Designing a minibinder for a bacterial response regulator

The target is a response regulator transcription factor from Alphaproteobacteria.

Target sequence: MTRLLIADDHPIMISGLQAALRDTGFDIVTTASTGEEALARLDARIDIIILDLRMPGMNGIEVLRTLRDRADPRPVVLLTAELSDSLLLDALALRVNGIVLKDRAQESLITCLERVRGGEQSIDPDLLRHAREVTERLEREADPLAALSRREREIAGHIAKGQRNREIAEHLGITEGTVKLYLHRIYGKLNVTSRIELALITRGIFEDE

Starting minibinder sequence: SKAERKAYRIMNYIINMVKQGKKKSFIRYMVFLLEETLARGVFSPAMRKEVEDFAKYIKENELR

Predicted complex (target, then binder):
């Protein structure tokens, strides 16, 4: 018998979940209508915590964060109508154990709870794929070298290795003057003002070469 | 190592995201990915400390 706390400020949702979980291995022993109430009613009987994101006062992410800050090891499942990119990534970063969309709860909640009880993470694969897509976009936007041409990347790589302009010129078969011209363009593209700042931005990127 | 190179890439992304004024939730997630890389990978003691110090700095000064 697995004991649940459910936090949701919609009584019809709580009643529906109570009915859906009847005669399962899951027993709702505590309910809450706010985040603060959820934390106040949480006791040693509770095995899994189910949180709606949108509640008066503390929202579901804030409750999850509080539990993680307290090092509470209990699994947390978010049950929510929708999930913005920022809330999805916050939930993942807080190591949420499951996410179930409310419009899919009747078909997926019990399976999610079974996996989470077994120590697994249960998040809709479409949400995980979306999180990867958001992450990849953020990485492209944060790539310090995205604006550089191939030649400019080569020069930036030599700077990251600590090479002086003369050494760079010899490696590339060009003049030091030409290296300085490339550096001027690189500084402009990366919005940096010094060789030292450039080297710091590129640290670690070119060690793969 | 491969993990160390990945950690440097993520740290650079975090620095740039801070400069760009990205939402703190996105920066927190990148710090989480950095910490996952640290936990799963093989790091020299010196590099492990550098990554740990960086993550702590970001959390304390940019994410509160």
């Amino acid at each position: 018998m697995t004991r649940l706390l459910i936090a949701d400020d919609h009584p019809i949702m709580i009643s529906g979940l109570q009915a859906a979980l009847r005669d399962t291995g899951f027993d709702i022993v505590t309910t809450a209508s706010t985040g603060e109430e959820a934390l106040a009613r949480l006791d040693a009987r509770i095995d899994i915590i189910i949180l709606d994101l949108r509640m008066p006062g503390m929202n579901g992410i804030e409750v999850l964060r509080t539990l993680r800050d307290r090092a509470d090891p209990r699994p947390v499942v978010l049950l929510t109508a929708e999930l913005s990119d920022s809330l999805l990534l916050d939930a993942l970063a807080l190591r949420v154990n499951g996410i179930v969309l409310k419009d899919r709860a009747q078909e997926s909640l019990i399976t999610c709870l079974e996996r989470v009880r077994g120590g697994e993470q249960s998040i809709d694969p479409d949400l995980l794929r979306h999180a990867r897509e958001v992450t990849e976009r953020l990485e492209r936007e944060a790539d310090p070298l995205a604006a550089l041409s191939r030649r400019e990347r080569e020069i930036a790589g030599h700077i990251a290795k600590g090479q002086r302009n003369r050494e760079i010129a010899e490696h590339l078969g060009i003049t030091e003057g030409t290296v300085k011209l490339y550096l001027h363009r690189i500084y402009g593209k990366l919005n940096v003002t010094s060789r030292i700042e450039l080297a710091l931005i590129t640290r670690g990127i070119f060690e793969d070469e | 190592s491969k993990a160390e190179r990945k950690a440097y890439r993520i740290m650079n992304y975090i620095i740039n995201m801070v400069k760009q004024g990205k939402k703190k939730s996105f920066i927190r997630y990148m710090v989480f990915l950095l910490e996952e890389t640290l936990a799963r990978g093989v790091f020299s003691p010196a590099m492990r400390k550098e990554v740990e110090d960086f993550a702590k700095y970001i959390k304390e000064n940019e994410l509160r």

All the structures and binding effects described here come from computation rather than measurement.

Is mutating the binder's arginine 5 to tyrosine likely to hurt the interaction? No, predicted binding stays about the same. Arg5, on the first helix, rests against the target's Glu207, while the tyrosine rests against its Gly204. The arginine makes no salt bridge, so this looks like an exchange of comparable contacts. The starting design remains the incumbent, the best so far.

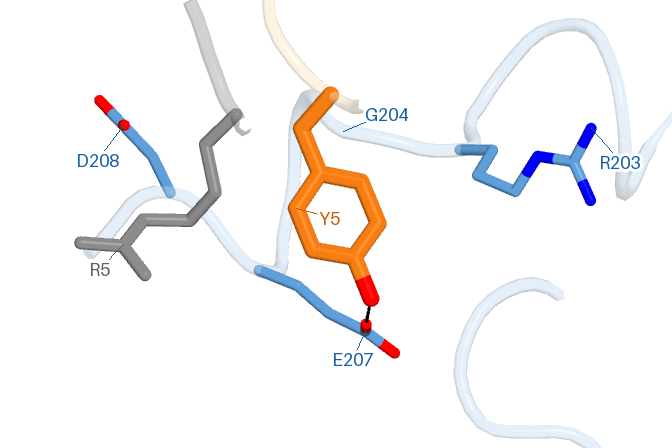
Arginine 5 to tyrosine near target Gly204 and Glu207, with the old side chain gray, the new one orange and target residues blue. Throughout, dashed lines are the polar contacts of just the one model drawn; the discussion ignores those that don't recur across predictions.

Does changing asparagine 16 to methionine, arginine 28 to threonine and glutamate 36 to tryptophan do anything to binding? Yes, it is predicted to weaken it greatly. In the incumbent, Asn16 hydrogen bonds to the backbone of target Ala142, while Arg28 and Glu36 on the second helix form salt bridges with target Asp90 and Arg95. The variant cannot be placed reliably on the target. Losing those polar pairings is a plausible cause, though no single mutation can be blamed.

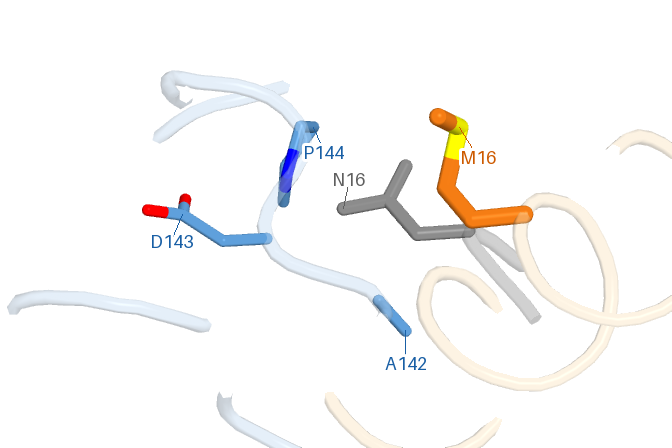
Asparagine 16 to methionine, beside target Ala142, Asp143 and Pro144.

Does a design with arginine 9 to asparagine, methionine 17 to glutamate and leucine 33 to valine outperform the incumbent? No, it is expected to bind far worse, and no dependable complex emerges. The binder gives up Arg9's salt bridge to target Asp208 and puts a charge where Met17 lies against the target's nonpolar Leu138 and Ala142. Either could be costly. Binder Leu33 only grazes target Thr135, but its share cannot be separated out.

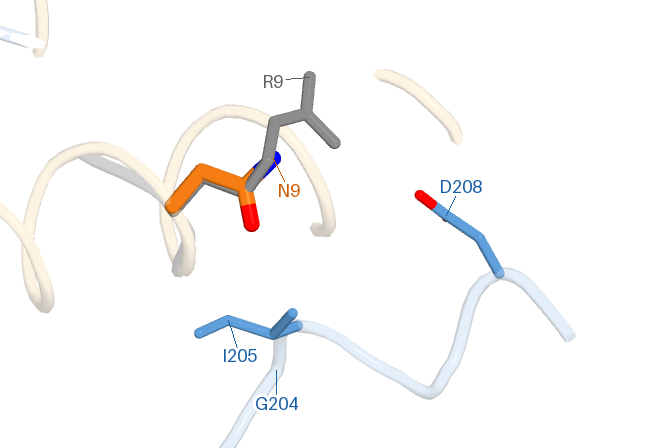
Arginine 9 to asparagine, overlaid on the incumbent's pose near target Gly204, Ile205 and Asp208.

Would arginine 5 to lysine, lysine 22 to arginine and phenylalanine 26 to leucine tighten or loosen the grip? Loosen it sharply, by prediction, leaving the binder's position uncertain. The first two mutations preserve charge, although arginine may not reproduce the salt bridge from the binder's loop residue Lys22 to target Glu141. Phe26, on the second helix, covers target Asp85, Ser86, Leu89 and Leu138, a surface that the smaller leucine may fill poorly.

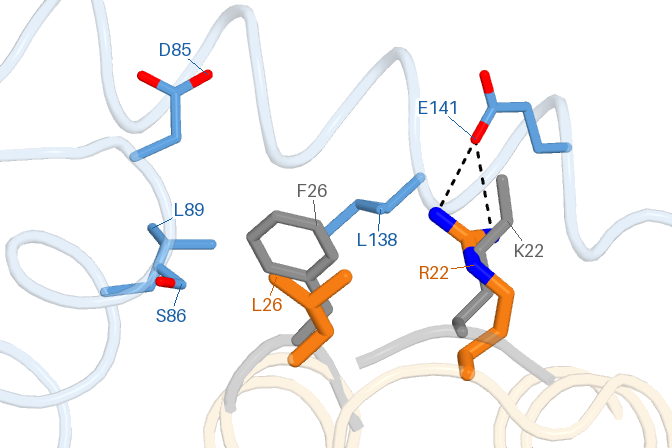
Phenylalanine 26 to leucine and lysine 22 to arginine, with target Asp85, Ser86, Leu89, Leu138 and Glu141.

If tyrosine 29 to aspartate were adopted, would it be worth keeping? No, computed binding falls steeply. Tyr29 reaches from the binder's second helix to target Leu89, Leu92, Ala93 and Thr135. With aspartate there is no convincing bound arrangement, probably because a short, charged side chain cannot cover this mostly hydrophobic patch and is costly to remove from water.

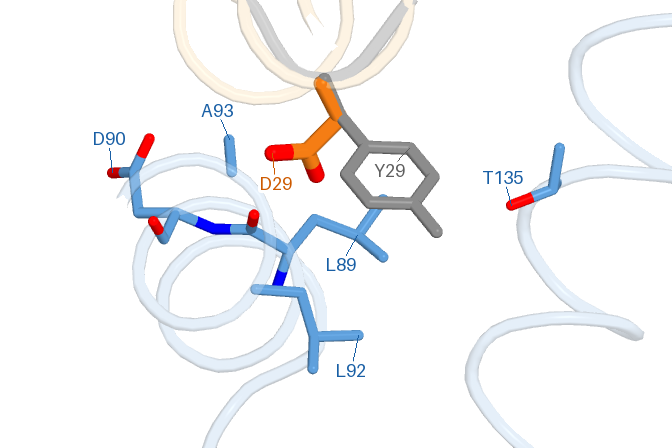
Tyrosine 29 to aspartate, overlaid on the incumbent's pose by target Leu89, Leu92, Ala93 and Thr135.

Are tyrosine 13 to phenylalanine, phenylalanine 26 to tryptophan and tyrosine 29 to phenylalanine likely to hurt the interaction? Yes, the prediction is much worse. Binder Tyr13 lies along target Glu139, Ala142, Asp143 and Pro144, while the other two rings meet around target Leu89. All three positions stay aromatic, yet the variant finds no reliable fit. Tryptophan may be too bulky, or a lost hydroxyl may matter; this combination cannot tell us which.

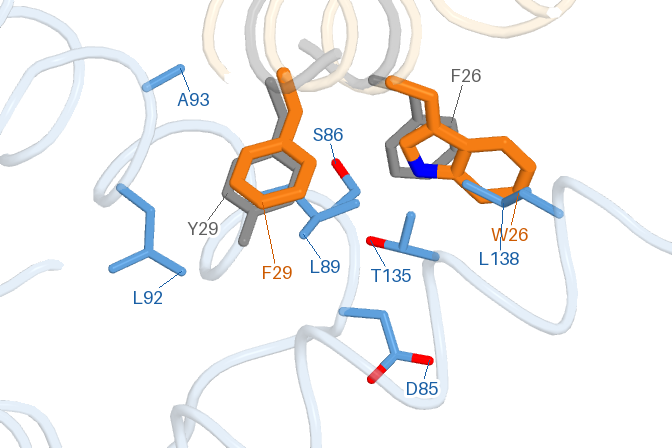
Phenylalanine 26 to tryptophan and tyrosine 29 to phenylalanine, around target Leu89, Leu92, Ala93 and Leu138.

Do methionine 17 to leucine, glutamate 36 to glutamine and glutamate 50 to glutamine affect binding at all? Yes, modelled binding is far weaker, with no trustworthy placement. Neutralizing binder Glu36 removes its charge pairing with target Arg95, and branched leucine may fit against target Leu138 less easily than flexible methionine. Glu50, on the binder's third helix, has no consistent target contact to lose.

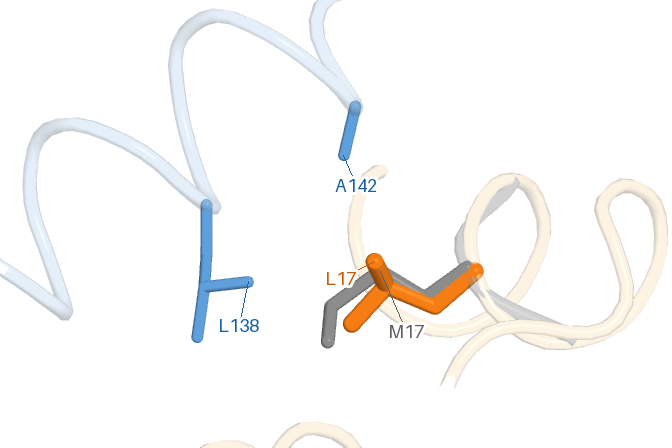
Methionine 17 to leucine, overlaid on the incumbent's pose beside target Leu138 and Ala142.

Does the variant with arginine 9 to asparagine, lysine 23 to serine and phenylalanine 26 to isoleucine beat the incumbent? No, it underperforms in the prediction. Binder Ile26 keeps target Leu138 but lacks the ring's contacts with Asp85, Ser86 and Leu89. Binder Asn9 loses the salt bridge to target Asp208, and Ser23 in the loop loses a faint touch on target Ser86. A new hydrogen bond from binder Ser25 to target Asp90 apparently does not compensate.

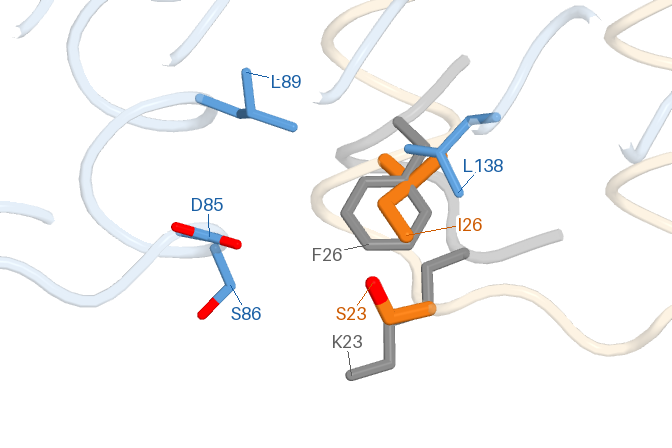
Phenylalanine 26 to isoleucine and lysine 23 to serine, with target Asp85, Ser86, Leu89 and Leu138.

Would methionine 30 to phenylalanine tighten or loosen the grip? It is predicted to tighten it. Met30, on the second helix, contacts only target Glu139, whereas the ring also reaches Thr135 and Leu138. A broad, rigid, nonpolar side chain probably fills the space against this target helix better, even though binder Met17 loses contact with target Leu138 and Ala142. The design with Phe30 becomes the incumbent.

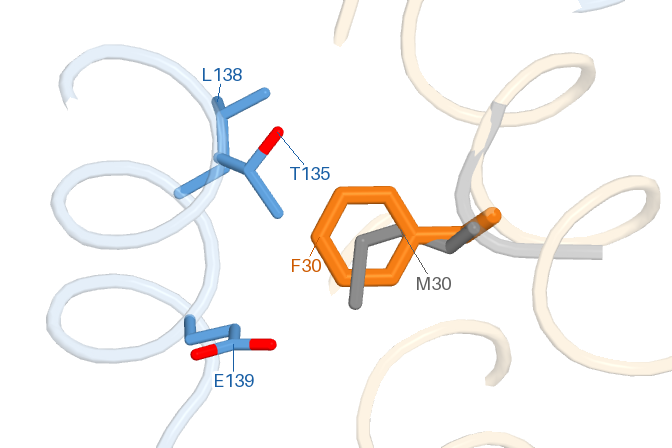
Methionine 30 to phenylalanine, against target Thr135, Leu138 and Glu139.

Would tyrosine 8 to leucine be worth keeping? Not especially; predicted binding barely changes. Tyr8, on the first helix, leans on target Arg203 and hydrogen bonds to it. Leucine sits against target Gly204 instead, while binder Glu50 picks up a salt bridge with Arg203. The gains and losses may roughly cancel, and the incumbent keeps its tyrosine.

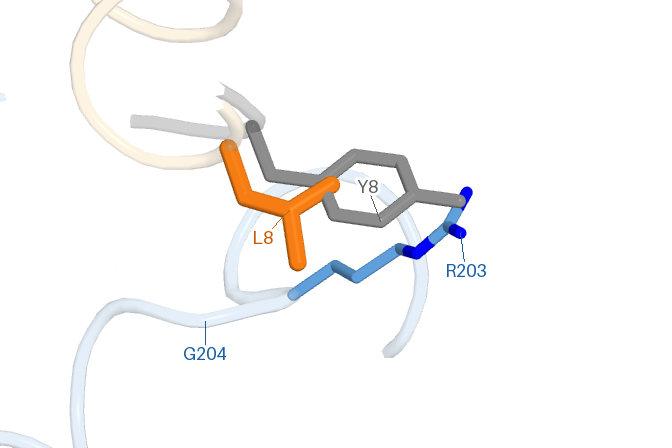
Tyrosine 8 to leucine, near target Arg203 and Gly204.

Is combining tyrosine 8 to leucine with isoleucine 15 to arginine and phenylalanine 26 to tyrosine likely to hurt? No, it is actually expected to help. Binder Leu8 touches target Arg203 and Gly204, and the salt bridge from binder Glu50 appears again. Tyr26 keeps a ring against target Asp85, Leu89 and Leu138, adding a hydroxyl that may suit the patch's polar rim. Binder position 15 has no stable target contact before or after. Since Leu8 alone is neutral, the gain may come from the other mutations or from the combination. All three pass into the new incumbent.

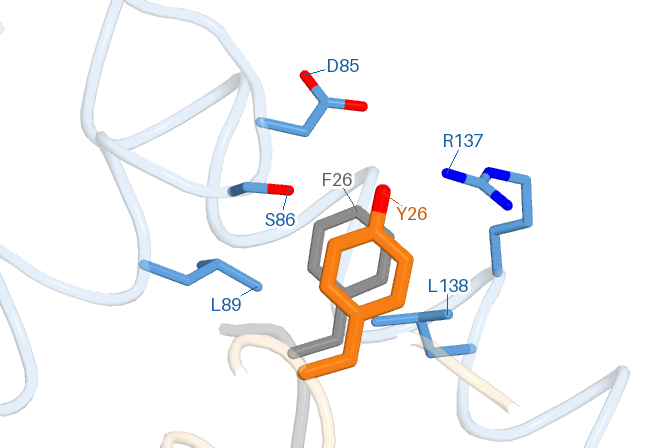
Phenylalanine 26 to tyrosine, among target Asp85, Ser86, Leu89, Arg137 and Leu138.

Does leucine 8 to arginine do anything to binding? Yes, it strengthens predicted binding. Unlike the leucine, Arg8 has no lasting contact with the target. The binder also loses Asn12's hydrogen bond to the backbone of target Arg203 and Glu50's salt bridge to the same residue. The contacts do not explain this improvement, but Arg8 is carried forward.

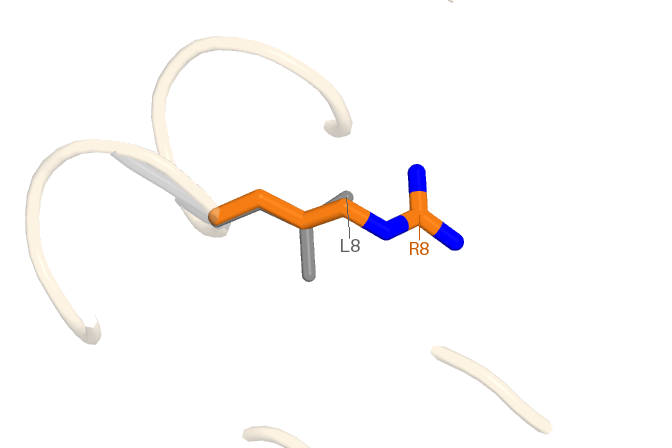
Leucine 8 to arginine, with the previous binder overlaid on the new pose and no target residue near enough to draw.

Does a design with lysine 19 to isoleucine, lysine 23 to histidine and arginine 28 to lysine outperform the incumbent? No, its computed binding is far poorer. Ile19 loses the salt bridge that binder Lys19 now makes with target Asp208. Lys28 loses the bridge to target Asp90 while staying near the like charge of target Arg65. These losses seem to outweigh new contacts from binder His23, Met17 and Ser25 to target Ser86, Leu138 and Asp90, respectively. Preserving a charge does not guarantee preserving its salt bridge.

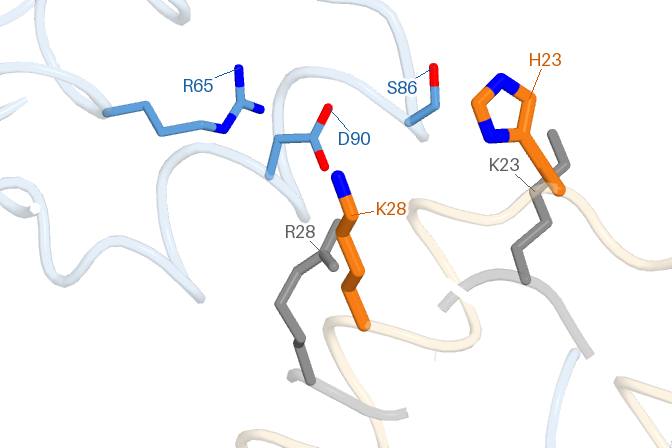
Arginine 28 to lysine and lysine 23 to histidine, with target Arg65, Ser86 and Asp90.

Would tyrosine 13 to glycine tighten or loosen the grip? Loosen it a great deal, according to the prediction. The binder's ring spans target Glu139, Ala142 and Asp143, whereas glycine only brushes Ala142. The lost packing is the likely cause, and glycine's flexibility may also destabilize the first helix.

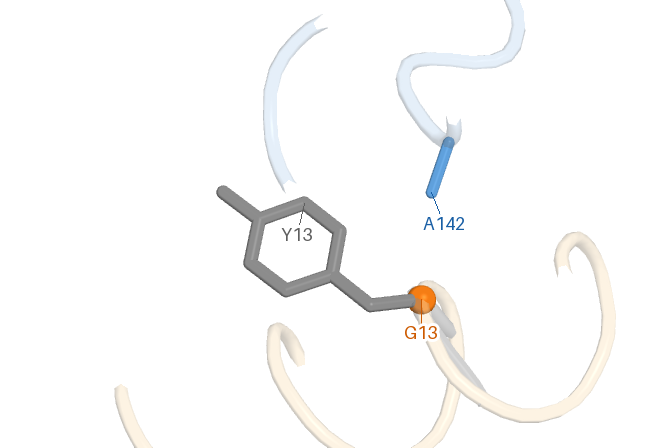
Tyrosine 13 to glycine near target Ala142, with the incumbent overlaid on the new pose.

If phenylalanine 30 to threonine were adopted, would it be worth keeping? No, predicted binding declines severely, and the binder has no well-defined seat on the target. Threonine is probably too short and polar to replace the ring against target Thr135, Leu138 and Glu139, and it is generally less comfortable in a helix.

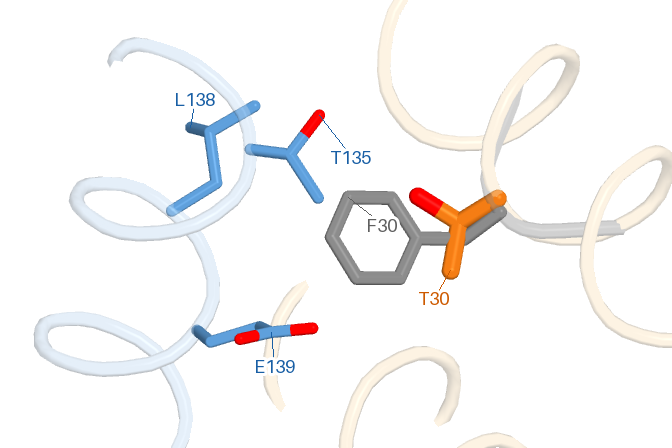
Phenylalanine 30 to threonine, overlaid on the incumbent's pose by target Thr135, Leu138 and Glu139.

Is phenylalanine 30 to tyrosine likely to hurt the interaction? Yes, it is expected to weaken it, though less than threonine does. Tyr30 hydrogen bonds to target Glu139 and the backbone of target Thr135, but loses contact with Leu138. Elsewhere, binder Met17 regains target Leu138 and Ala142, binder Tyr26 loses a contact with target Ser86, and binder Lys22 approaches the like-charged target Arg137. Accommodating the hydroxyl may shift the interface at a cost that the new hydrogen bonds do not repay.

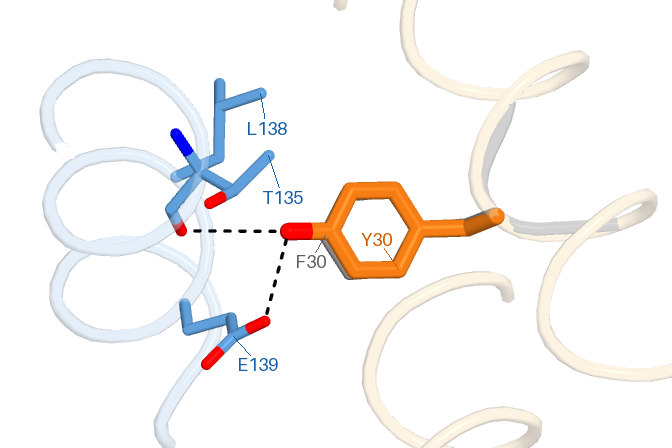
Phenylalanine 30 to tyrosine near target Thr135, Leu138 and Glu139, with the incumbent overlaid on the new pose.

The best design overall therefore carries tyrosine 8 to arginine, isoleucine 15 to arginine, phenylalanine 26 to tyrosine and methionine 30 to phenylalanine. It is predicted to bind far better than the starting design, and its interface is modelled with confidence.

Final sequence: SKAERKARRIMNYIRNMVKQGKKKSYIRYFVFLLEETLARGVFSPAMRKEVEDFAKYIKENELR

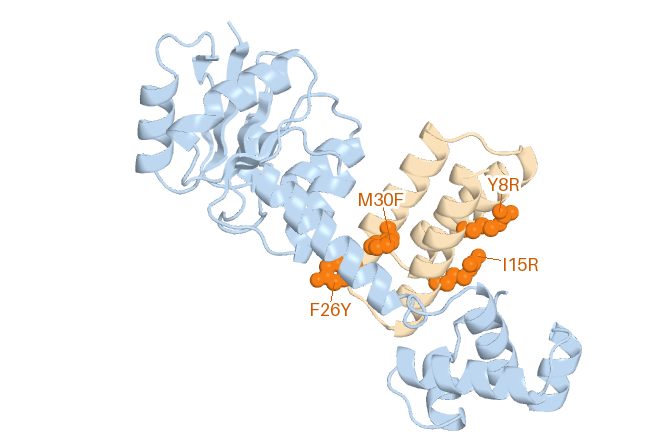
The final complex, with the target pale blue, the binder pale orange and side chains that differ from the start as orange spheres.

For this target, the predictions favor a binder with an aromatic face. Tyr13 lies along target Glu139, Ala142 and Asp143; Tyr26 covers target Asp85, Ser86, Leu89 and Leu138; Tyr29 meets target Leu89, Leu92 and Ala93; and Phe30 sits against target Thr135, Leu138 and Glu139. Single mutations support the rings at 13, 29 and 30, with phenylalanine beating methionine, threonine and tyrosine at 30. Tyrosine or phenylalanine looks preferable at 26, although that evidence comes only from combined mutations.

Around these rings, the favored design keeps polar partners. Binder Asn16 and Gln20 hydrogen bond to the target backbone at Ala142 and Glu141. Binder Lys19, Lys22 and Arg28 pair with target Asp208, Glu141 and Asp90, and binder Glu36 pairs with target Arg95, though none is tested alone. Arginine is favored at binder position 8 for reasons the contacts leave unclear. The predictions argue against replacing the central rings with small or charged side chains, giving up the surrounding salt bridges, or adding hydrogen bonds at the expense of Phe30's packing against target Leu138.